Target: protein kinase domain-containing protein, from Poales (the sequence may be one domain of it): MSILSQARSSKGTVYWMAPEVAKAKPHGPPADIWSLGCTVLEMLTGRVPYPDMEWTYALLKIGRGIPPEIPNTLSEDARDFIMRCVQKNPDDRPSAAQLLEHPFVQRPLQH

Starting binder, an antibody Fv with each chain numbered sequentially: VH: QVQLVETGGGLVQPGGSLRLSCEASEIKIRKQFLTWVRQAPGKGLEWVSLILPGGITELSDSLKGRFTVSRDNSKNTMNLEMNSLRAGDTAVYYCARPDLMTEFDDQVWGQGTTVTVSS VL: AIQLTQSPSSLSASVGDRVTITCQATHDIEDFFNWYQQKPGKAPKLLIYDAKNLVTGVPSRFSGSGFGTTFTFTISSLQPEDIATYFCHQLFSRPKIFGPGTKVEIK

Predicted structure:
Amino acid sequence: MSILSQARSSKGTVYWMAPEVAKAKPHGPPADIWSLGCTVLEMLTGRVPYPDMEWTYALLKIGRGIPPEIPNTLSEDARDFIMRCVQKNPDDRPSAAQLLEHPFVQRPLQH
Amino acid sequence: QVQLVETGGGLVQPGGSLRLSCEASEIKIRKQFLTWVRQAPGKGLEWVSLILPGGITELSDSLKGRFTVSRDNSKNTMNLEMNSLRAGDTAVYYCARPDLMTEFDDQVWGQGTTVTVSS
Amino acid sequence: AIQLTQSPSSLSASVGDRVTITCQATHDIEDFFNWYQQKPGKAPKLLIYDAKNLVTGVPSRFSGSGFGTTFTFTISSLQPEDIATYFCHQLFSRPKIFGPGTKVEIK
């Protein structure tokens, strides 16, 4: 209850912030792609990004550009999808349109 | 260049109230991480509060119930409302960008405003 | 909560001397650790972040090191303008406390 309850509070939104948002820099759509990667990670693991970290510590990790851990137990497609989203440099992150073509999204009978 | 200016300090009796303001220039306070830090005479620094973008606030546990931190986007200020003041609250109060970020070329501290709690 | 201690609490040294200040934490805080300088009547100024990195514009005579629980701050050749109180600060967990400070004076 504790970590998941904290993640749903207003302070819980920190765990999904892109590095540029955490540094109070100008940001655009690539910040949402980072957050999408974090959301997919949460959906697949059942845990908030940066699990067991207090929110101010997670904020420092994010600000350094350190992505959340992605478990090796996830499929290769899931890991690749998330890793592309949580790249430090916003310009390296794919667009939403590019992500729709990713095998993780396109696999038949997965949905 | 970014500046932070504190106002609202003064002499107050125990049990009294004060409102401190930190006015920002060249930045929008709505988008900022900002902190209050205080320093009693001849003592070290003590963290008081933090504001994050999106209206998230955090206050030192020992000050909850007596102090509140907020911002006023129309005036571009961060405010600290202090109630039930005690002699131990006597300090210089600074506002600053917190050092939570890894880019420190933009460090900014105000000059401080002095609060004296005395009968 | 994490506690910080600094040693010495004060020191007096001659211009050109090497000065070393130590800060100890009660818990492993990795390198989420900063050093501040505060001159009399002025706001604090960050000198060193993440234990060892100098802020842009800080003279190279200042340095820091450490990881985990023990951190050191060094002035390789003390200058008159270095008269100040130096504070360590941990950012690992709340409350984000400062050390008690080390006052540095010139003989």
């Amino acid at each position: 209850m504790s970590i998941l309850s904290q993640a749903r509070s207003s302070k819980g939104t920190v765990y999904w912030m892109a590095p540029e948002v955490a540094k109070a820099k100008p940001h655009g759509p690539p910040a949402d792609i980072w957050s999408l990667g974090c959301t997919v990670l949460e959906m697949l693991t059942g845990r908030v990004p940066y699990p067991d970290m207090e929110w101010t510590y997670a904020l420092l990790k994010i600000g350094r550009g350190i992505p959340p851990e992605i478990p090796n137990t996830l499929s290769e497609d899931a890991r690749d999808f998330i890793m592309r989203c949580v790249q430090k440099n916003p310009d390296d992150r794919p667009s939403a349109a590019q992500l729709l073509e990713h095998p993780f999204v396109q696999r038949p009978l997965q949905h | 260049q970014v500046q932070l200016v504190e106002t609202g300090g003064g002499l107050v009796q125990p049990g009294g109230s004060l409102r401190l303001s930190c006015e920002a220039s060249e930045i929008k306070i709505r988008k900022q991480f900002l902190t209050w830090v205080r320093q009693a005479p001849g003592k070290g620094l003590e963290w008081v509060s933090l504001i994050l973008p999106g209206g998230i606030t955090e206050l030192s546990d020992s000050l909850k119930g007596r102090f509140t931190v907020s911002r006023d986007n129309s005036k571009n200020t961060m405010n600290l409302e202090m109630n039930s003041l005690r002699a131990g609250d006597t300090a210089v109060y600074y506002c600053a960008r917190p050092d939570l970020m890894t880019e420190f070329d933009d460090q900014v501290w105000g000059q401080g405003t002095t609060v004296t709690v005395s009968s | 909560a994490i506690q910080l201690t600094q040693s010495p609490s004060s020191l007096s040294a001659s211009v050109g001397d090497r000065v070393t200040i130590t800060c100890q934490a009660t818990h492993d805080i990795e390198d989420f650790f900063n050093w501040y300088q505060q001159k009399p009547g002025k706001a604090p100024k960050l000198l060193i972040y993440d234990a060892k990195n100098l802020v842009t514009g800080v003279p190279s005579r200042f340095s820091g090191s450490g990881f985990g629980t023990t951190f050191t701050f060094t002035i390789s050749s003390l200058q008159p303008e270095d008269i100040a109180t130096y504070f360590c600060h941990q950012l690992f967990s709340r409350p984000k406390i400062f050390g008690p400070g080390t006052k540095v004076e010139i003989k």

The structures and the changes in binding described here are plausible, but all were computed and none has been measured.

## Trial 1: VH Thr57, Thr102 and Glu103

This variant put lysine in place of VH Thr57, glutamate in place of VH Thr102 and aspartate in place of VH Glu103. It ranked worse in predicted binding, so the starting design remained the running best. Thr57, in CDR-H2, only grazed target Lys11, and so did its replacement. In CDR-H3, Thr102 had held the backbone of target Gly63 through its side chain, while Glu103 paired with target Lys25. The new Glu102 formed a salt bridge with target Lys88 instead, and Asp103 had no steady partner. The whole pose shifted, and VL Asp31 lost its salt bridge with target Arg64. One new charge pair probably did not make up for the two that went, though the three edits cannot be separated.

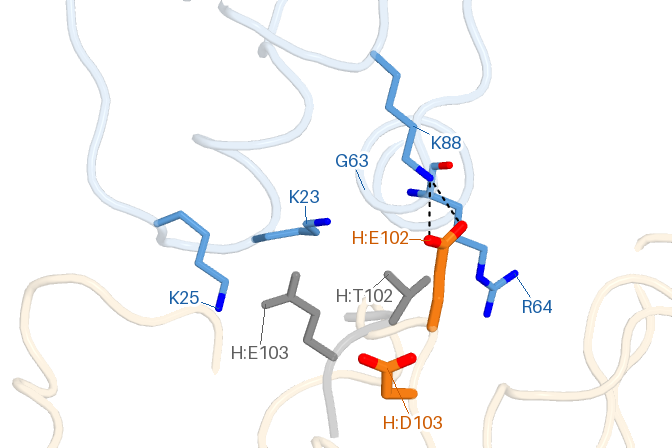
Glutamate in place of VH Thr102 and aspartate in place of VH Glu103, near target Lys23, Lys25, Gly63, Arg64 and Lys88; the old side chains are gray, the new ones orange and the target's residues blue. The close-ups each come from a single predicted structure, whose polar contacts are dashed; the discussion ignores those that don't recur across predictions.

## Trial 2: VH Phe33

The single edit here was isoleucine in place of VH Phe33, in CDR-H1. The variant ranked worse by prediction and was not carried forward. Phe33 had lain against target Ala22, Ala24 and Leu59, a small nonpolar patch. Isoleucine kept Ala22 and Leu59 but lost Ala24, and the salt bridge between VH Glu103 and target Lys25 disappeared as well. A likely reason is that isoleucine, smaller and without an aromatic ring, covered less of the patch.

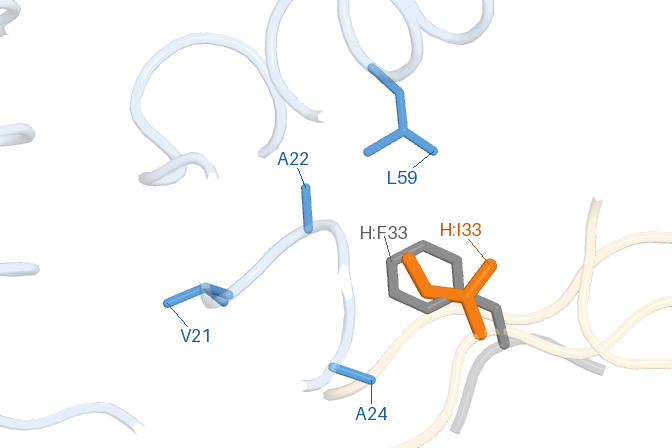
Isoleucine in place of VH Phe33, beside target Val21, Ala22, Ala24 and Leu59.

## Trial 3: VH Lys31 and Leu100, VL Phe32

Three edits came together: phenylalanine in place of VH Lys31, isoleucine in place of VH Leu100 and tryptophan in place of VL Phe32. Again the predicted rank was worse, and the running best stood. Before the change, Lys31 (CDR-H1) made only slight contact with target Ala24, Leu100 (CDR-H3) rested on target Leu60, and Phe32 (CDR-L1) touched target Tyr57, Leu60, Lys61 and Arg64. The modelling did not settle on a reliable arrangement for the variant, so its new contacts cannot be read. Tryptophan's extra bulk in so crowded a spot may have contributed, but nothing here isolates it.

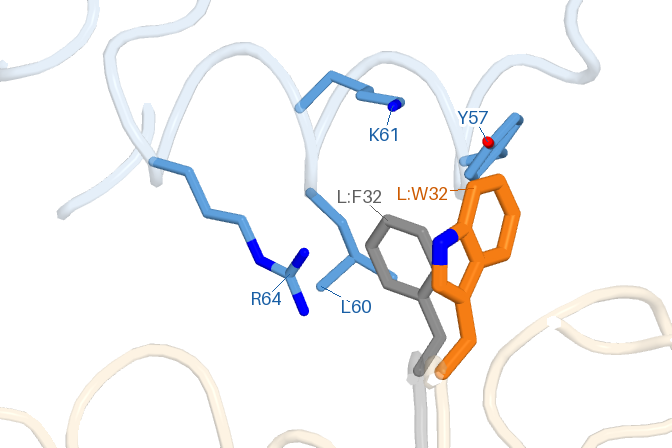
Tryptophan in place of VL Phe32, with the variant laid onto the earlier design's pose, near target Tyr57, Leu60, Lys61 and Arg64.

## Trial 4: VH Met101, VL Phe92 and Arg94

Phenylalanine in place of VH Met101 was combined with methionine in place of VL Phe92 and valine in place of VL Arg94. The variant ranked better by prediction and became the running best. In CDR-H3, Met101 had touched target Ala22 and Lys23; Phe101 reached Lys23, Leu59, Leu60 and Gly63. In CDR-L3, Met92 kept the contact with target Tyr57 and added a hydrogen bond from its own backbone to target Thr56. Val94 gave up the salt bridge that Arg94 had made with target Glu54. The hydrogen bonds from VH Thr102 to Gly63 and from VL Lys96 to Thr56 were also lost. Broader nonpolar contact by Phe101 may have outweighed these losses, but the credit cannot be divided among the edits.

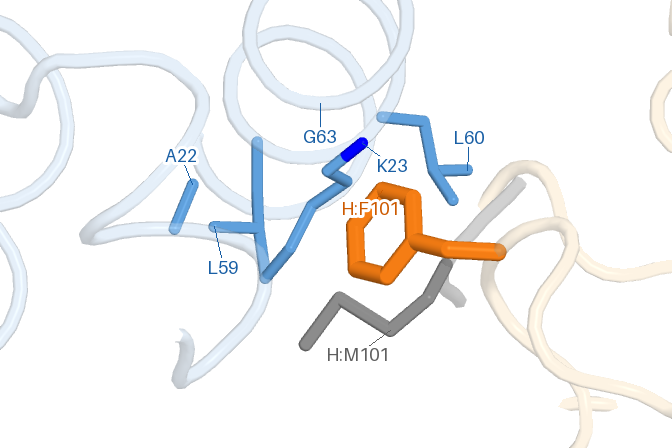
Phenylalanine in place of VH Met101, beside target Ala22, Lys23, Leu59, Leu60 and Gly63.

## Trial 5: VL Val94

Leucine in place of VL Val94, near the end of CDR-L3, was tested alone. It ranked about the same, and valine stayed in the running best. Val94 had only light contact with target Glu54 and Thr56, whereas Leu94 sat firmly against target Trp55 and Thr56. The longer nonpolar side chain found more surface without any predicted gain, and the contacts do not show why.

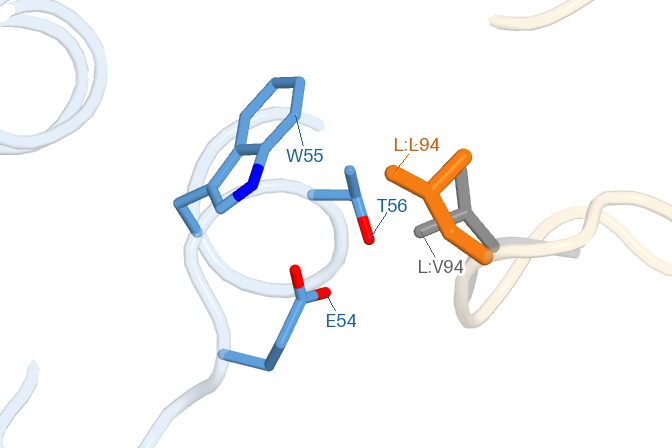
Leucine in place of VL Val94, near target Glu54, Trp55 and Thr56.

## Trial 6: VH Leu50, VL Asp50 and Leu91

The edits were isoleucine in place of VH Leu50, alanine in place of VL Asp50 and glutamine in place of VL Leu91. Together they ranked worse in the predictions, and none was kept. VH Leu50, in CDR-H2, had brushed target Trp55, and isoleucine lost even that. VL Asp50, in CDR-L2, had formed a salt bridge with target Arg64; alanine merely grazed it. At VL position 91, in CDR-L3, leucine and glutamine alike made only slight contact with target Leu60. The clearest loss was the charge pair with Arg64, which alanine cannot form, so that is a reasonable but unproven explanation.

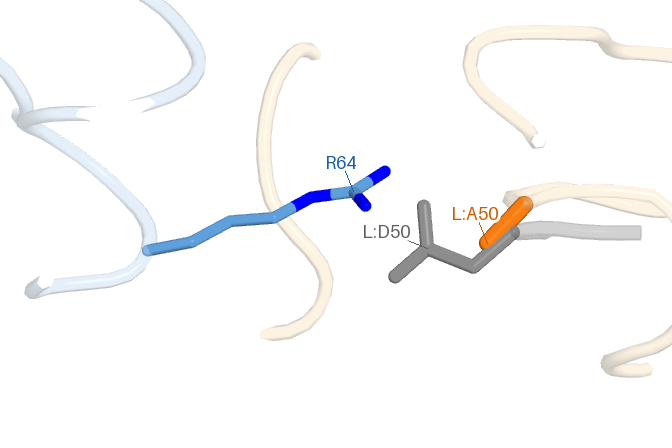
Alanine in place of VL Asp50, facing target Arg64.

## Trial 7: VL Leu91

Isoleucine in place of VL Leu91 was the only edit. This variant ranked better by prediction and replaced the running best. Leu91 had made marginal contact with target Leu60, while Ile91 rested firmly against it. The two side chains are equally large and similarly nonpolar, so the benefit probably came from the different branching rather than from added bulk.

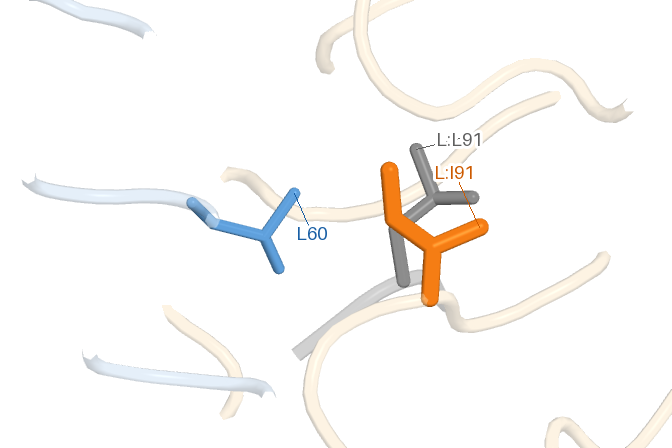
Isoleucine in place of VL Leu91, against target Leu60.

## Trial 8: VL Met92

Next came proline in place of VL Met92, one position further along CDR-L3. It was predicted to rank worse, and methionine stayed. Pro92 kept the contact with target Tyr57 and the hydrogen bond from its backbone to target Thr56, and it even gained a backbone-to-backbone hydrogen bond with Tyr57. VH Leu52 also picked up target Leu59, while VL Glu30 no longer lay against Tyr57, though that is a small loss. On balance, the contacts do not explain the drop.

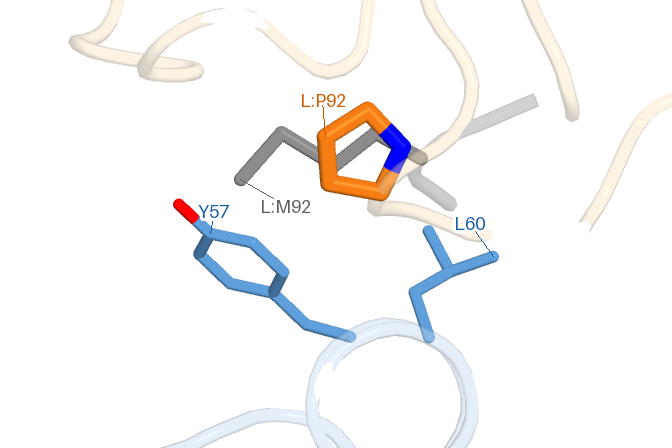
Proline in place of VL Met92, near target Tyr57 and Leu60.

## Trial 9: VH Leu52, Leu100 and Glu103

This variant carried proline in place of VH Leu52, arginine in place of VH Leu100 and isoleucine in place of VH Glu103. It ranked worse in predicted binding, leaving the running best unchanged. Pro52, in CDR-H2, still touched target Trp55. In CDR-H3, Arg100 barely met target Leu60, where Leu100 had sat firmly, and Ile103 lost the salt bridge that Glu103 had made with target Lys25. VH Glu58 gained a hydrogen bond to Trp55, but VH Phe33 and Phe101 each lost a contact. Adding a positive charge and removing a negative one probably suited this lysine-rich surface poorly, though the share of each edit is unknown.

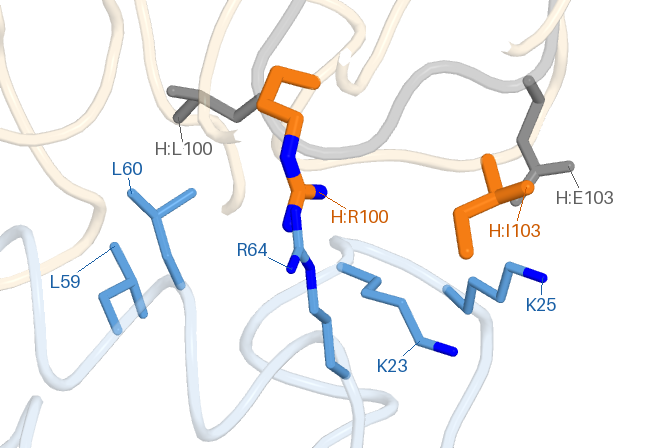
Arginine in place of VH Leu100 and isoleucine in place of VH Glu103, near target Lys23, Lys25, Leu59, Leu60 and Arg64.

## Trial 10: VH Pro53 and Gly54

Two neighbours in CDR-H2 changed together: histidine in place of VH Pro53 and isoleucine in place of VH Gly54. The pair ranked better by prediction and was carried forward as the running best. Pro53 had only skimmed target Ala24, and Gly54 had touched nothing steadily. His53 placed a side-chain hydrogen bond on the backbone of target Val21 and lay against Ala22 and Ala24, while Ile54 covered target Met17. The likely reason is that two nearly idle positions gained side chains able to use the surface, one polar and one nonpolar. Which mattered more is not known.

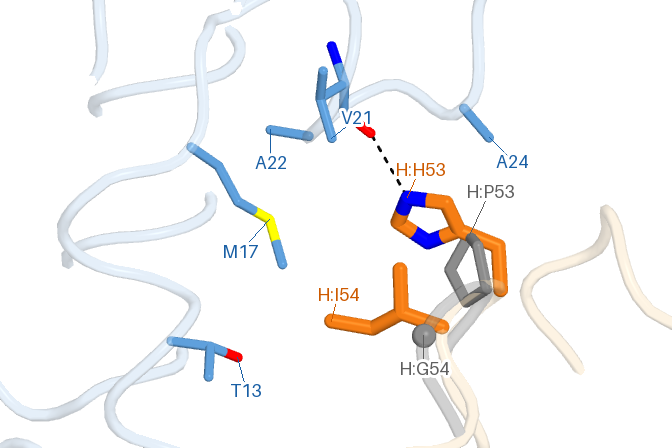
Histidine in place of VH Pro53 and isoleucine in place of VH Gly54, near target Thr13, Met17, Val21, Ala22 and Ala24.

## Trial 11: VH Glu103

Aspartate in place of VH Glu103 was now tried by itself. The predicted rank was about the same, so glutamate stayed. In the running best, Glu103 formed a salt bridge with target Lys23; Asp103 formed one with target Lys25 instead. Both side chains are negatively charged and two lysines lie within reach, which probably explains why the shorter acid served about as well.

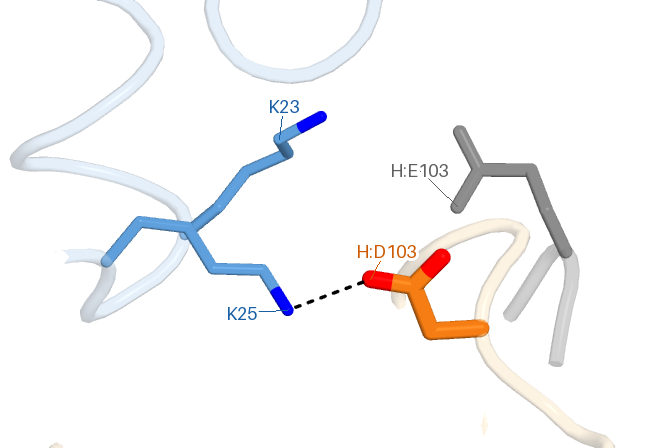
Aspartate in place of VH Glu103, between target Lys23 and Lys25.

## Trial 12: VH Phe33 and Ile54, VL Ile91

Valine in place of VH Phe33, leucine in place of VH Ile54 and threonine in place of VL Ile91 were combined. The variant ranked worse by prediction and was set aside. Phe33 had been resting on target Lys23 and Ala24, and Val33 held neither. Leu54 kept the contact with target Met17. Thr91 only grazed target Leu60, which Ile91 had covered firmly. Smaller or more polar side chains probably left nonpolar surface uncovered at positions 33 and 91, but the trial does not say which loss counted.

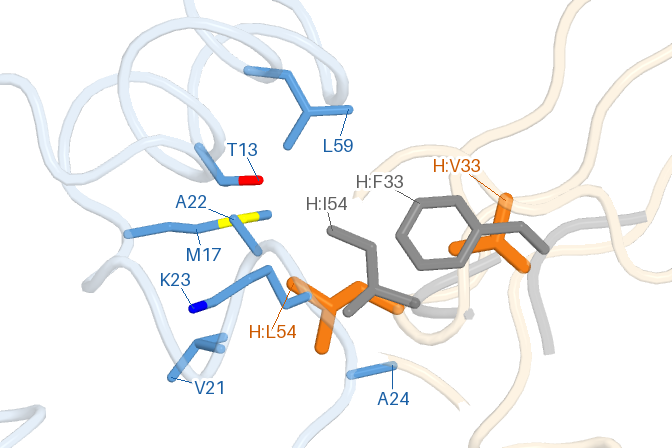
Leucine in place of VH Ile54 and valine in place of VH Phe33, near target Thr13, Met17, Val21, Ala22, Lys23, Ala24 and Leu59.

## Trial 13: VH Thr102

Alanine in place of VH Thr102, in CDR-H3, was a lone edit. It ranked about the same, and threonine was retained. Thr102 had lost its hydrogen bond to target Gly63 back in trial 4 and had no steady contact in the running best; neither did Ala102. With nothing there to lose, a neutral prediction makes sense.

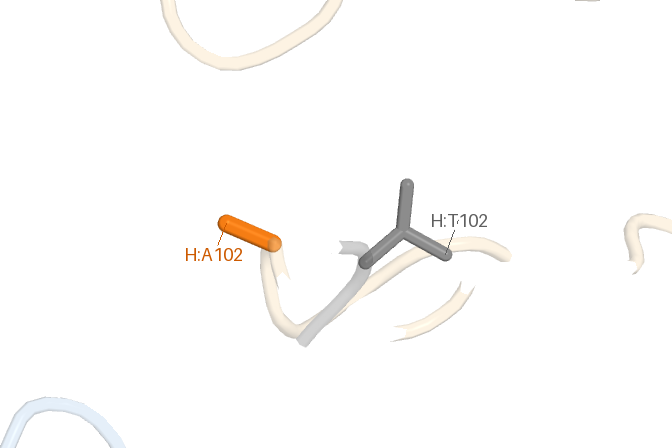
Alanine in place of VH Thr102, with no target residue close enough to be drawn.

## Trial 14: VH Glu103 and Phe104, VL Phe32

Here arginine stood in place of VH Glu103, histidine in place of VH Phe104 and isoleucine in place of VL Phe32. The predicted rank was worse, and all three edits were dropped. Arg103 lost the salt bridge with target Lys23 and only skimmed target Ala24. Position 104 had no steady contact before or after. Ile32 kept target Tyr57 but lost Leu60, Lys61 and Arg64, and VH Leu100 and VL Ile91 both came away from Leu60. Reversing the charge beside lysines and shrinking an aromatic side chain are both plausible causes, and they cannot be told apart here.

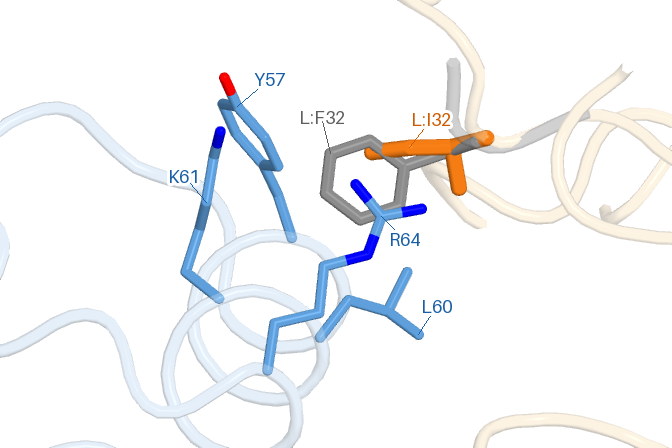
Isoleucine in place of VL Phe32, near target Tyr57, Leu60, Lys61 and Arg64.

## Trial 15: VL Lys96

Methionine in place of VL Lys96, at the end of CDR-L3, was tested singly. It ranked about the same, and lysine stayed in the running best. Lys96 had only a light touch on target Thr56, and Met96 had no steady contact. Elsewhere, VH Phe33 exchanged target Lys23 for Leu59, while VH Leu52 lost Leu59 and VH Leu100 lost Leu60. Those losses might have been expected to cost something, and the contacts do not explain why the prediction held level.

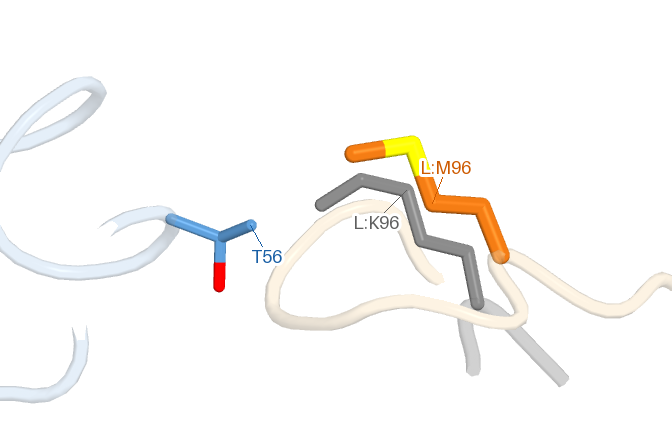
Methionine in place of VL Lys96, near target Thr56.

## Trial 16: VH Phe101 and VL Asp50

The edits were tyrosine in place of VH Phe101 and asparagine in place of VL Asp50. Predicted binding ranked about the same, so neither was carried forward. Tyr101 still lay against target Lys23, Leu60 and Gly63, and its side chain made a hydrogen bond to the backbone of Leu59. Asn50 replaced the salt bridge to target Arg64 with a hydrogen bond. Both replacements kept much of the original chemistry, which may be why little changed, although a small gain and a small loss could also have cancelled.

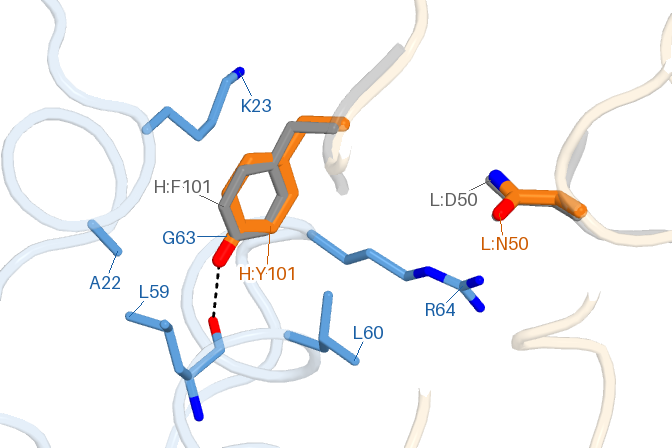
Tyrosine in place of VH Phe101 and asparagine in place of VL Asp50, near target Ala22, Lys23, Leu59, Leu60, Gly63 and Arg64.

## Trial 17: VH Lys31

Arginine in place of VH Lys31, in CDR-H1, was the sole edit. It ranked about the same, and lysine remained. Both side chains made only slight contact with target Ala24. They also carry the same positive charge, so little difference would be expected.

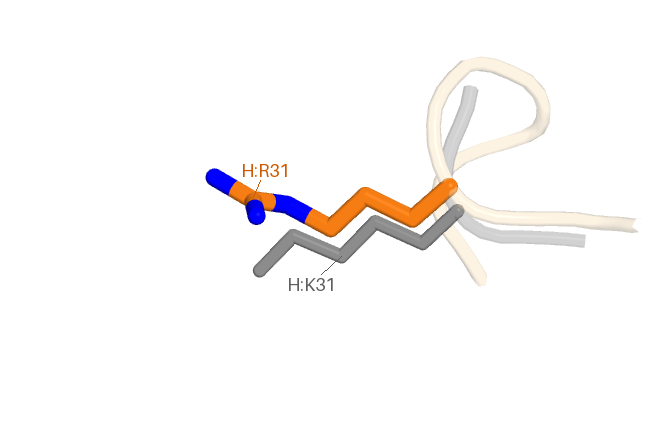
Arginine in place of VH Lys31, with no target residue close enough to be drawn.

## The overall best

The best design was the variant from trial 10, which also carried the edits of trials 4 and 7. It was predicted to rank far better than the starting design, with a confidently modelled interface.

Final binder: VH: QVQLVETGGGLVQPGGSLRLSCEASEIKIRKQFLTWVRQAPGKGLEWVSLILHIGITELSDSLKGRFTVSRDNSKNTMNLEMNSLRAGDTAVYYCARPDLFTEFDDQVWGQGTTVTVSS VL: AIQLTQSPSSLSASVGDRVTITCQATHDIEDFFNWYQQKPGKAPKLLIYDAKNLVTGVPSRFSGSGFGTTFTFTISSLQPEDIATYFCHQIMSVPKIFGPGTKVEIK

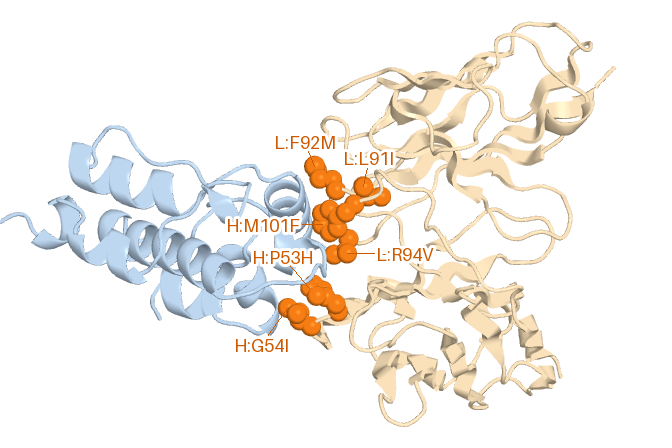
The whole final complex, with the target in pale blue, the binder in pale orange and the side chains that differ from the start as orange spheres.

## What this target wants from a binder

The predictions favor nonpolar side chains over the target's nonpolar patches, with acids placed to meet its lysines and arginines.

On VH, position 33 favors phenylalanine: isoleucine alone ranked worse, and valine did so in company. Position 101 favors a large aromatic; phenylalanine arrived in a better-ranked group, and tyrosine held level alongside another edit. Leucine at 100 covers target Leu60, and the groups that replaced it with isoleucine or arginine ranked worse. In CDR-H2, His53 and Ile54 improved the rank as a pair, reaching Val21, Ala22, Ala24 and Met17. Position 103 favors an acid near Lys23 and Lys25. Glutamate and aspartate ranked alike when compared directly, while isoleucine and arginine appeared only in worse-ranked groups.

On VL, Phe32 spans Tyr57, Leu60, Lys61 and Arg64, and the groups with tryptophan or isoleucine there ranked worse. Position 50 favors a partner for Arg64: aspartate or, less certainly, asparagine, but probably not alanine. Isoleucine at 91 is well supported against Leu60, having beaten leucine alone; glutamine and threonine came only in worse-ranked groups. At 92, methionine is favored over proline.

Some positions look tolerant: VL 94 accepted valine or leucine, VL 96 lysine or methionine, VH 102 threonine or alanine, and VH 31 lysine or arginine. The main things to avoid are uncovering the nonpolar patch around Leu60 and losing the acids that face the target's positive charges. Contact counts alone are a poor guide, since firmer contact at VL 94 brought no predicted gain.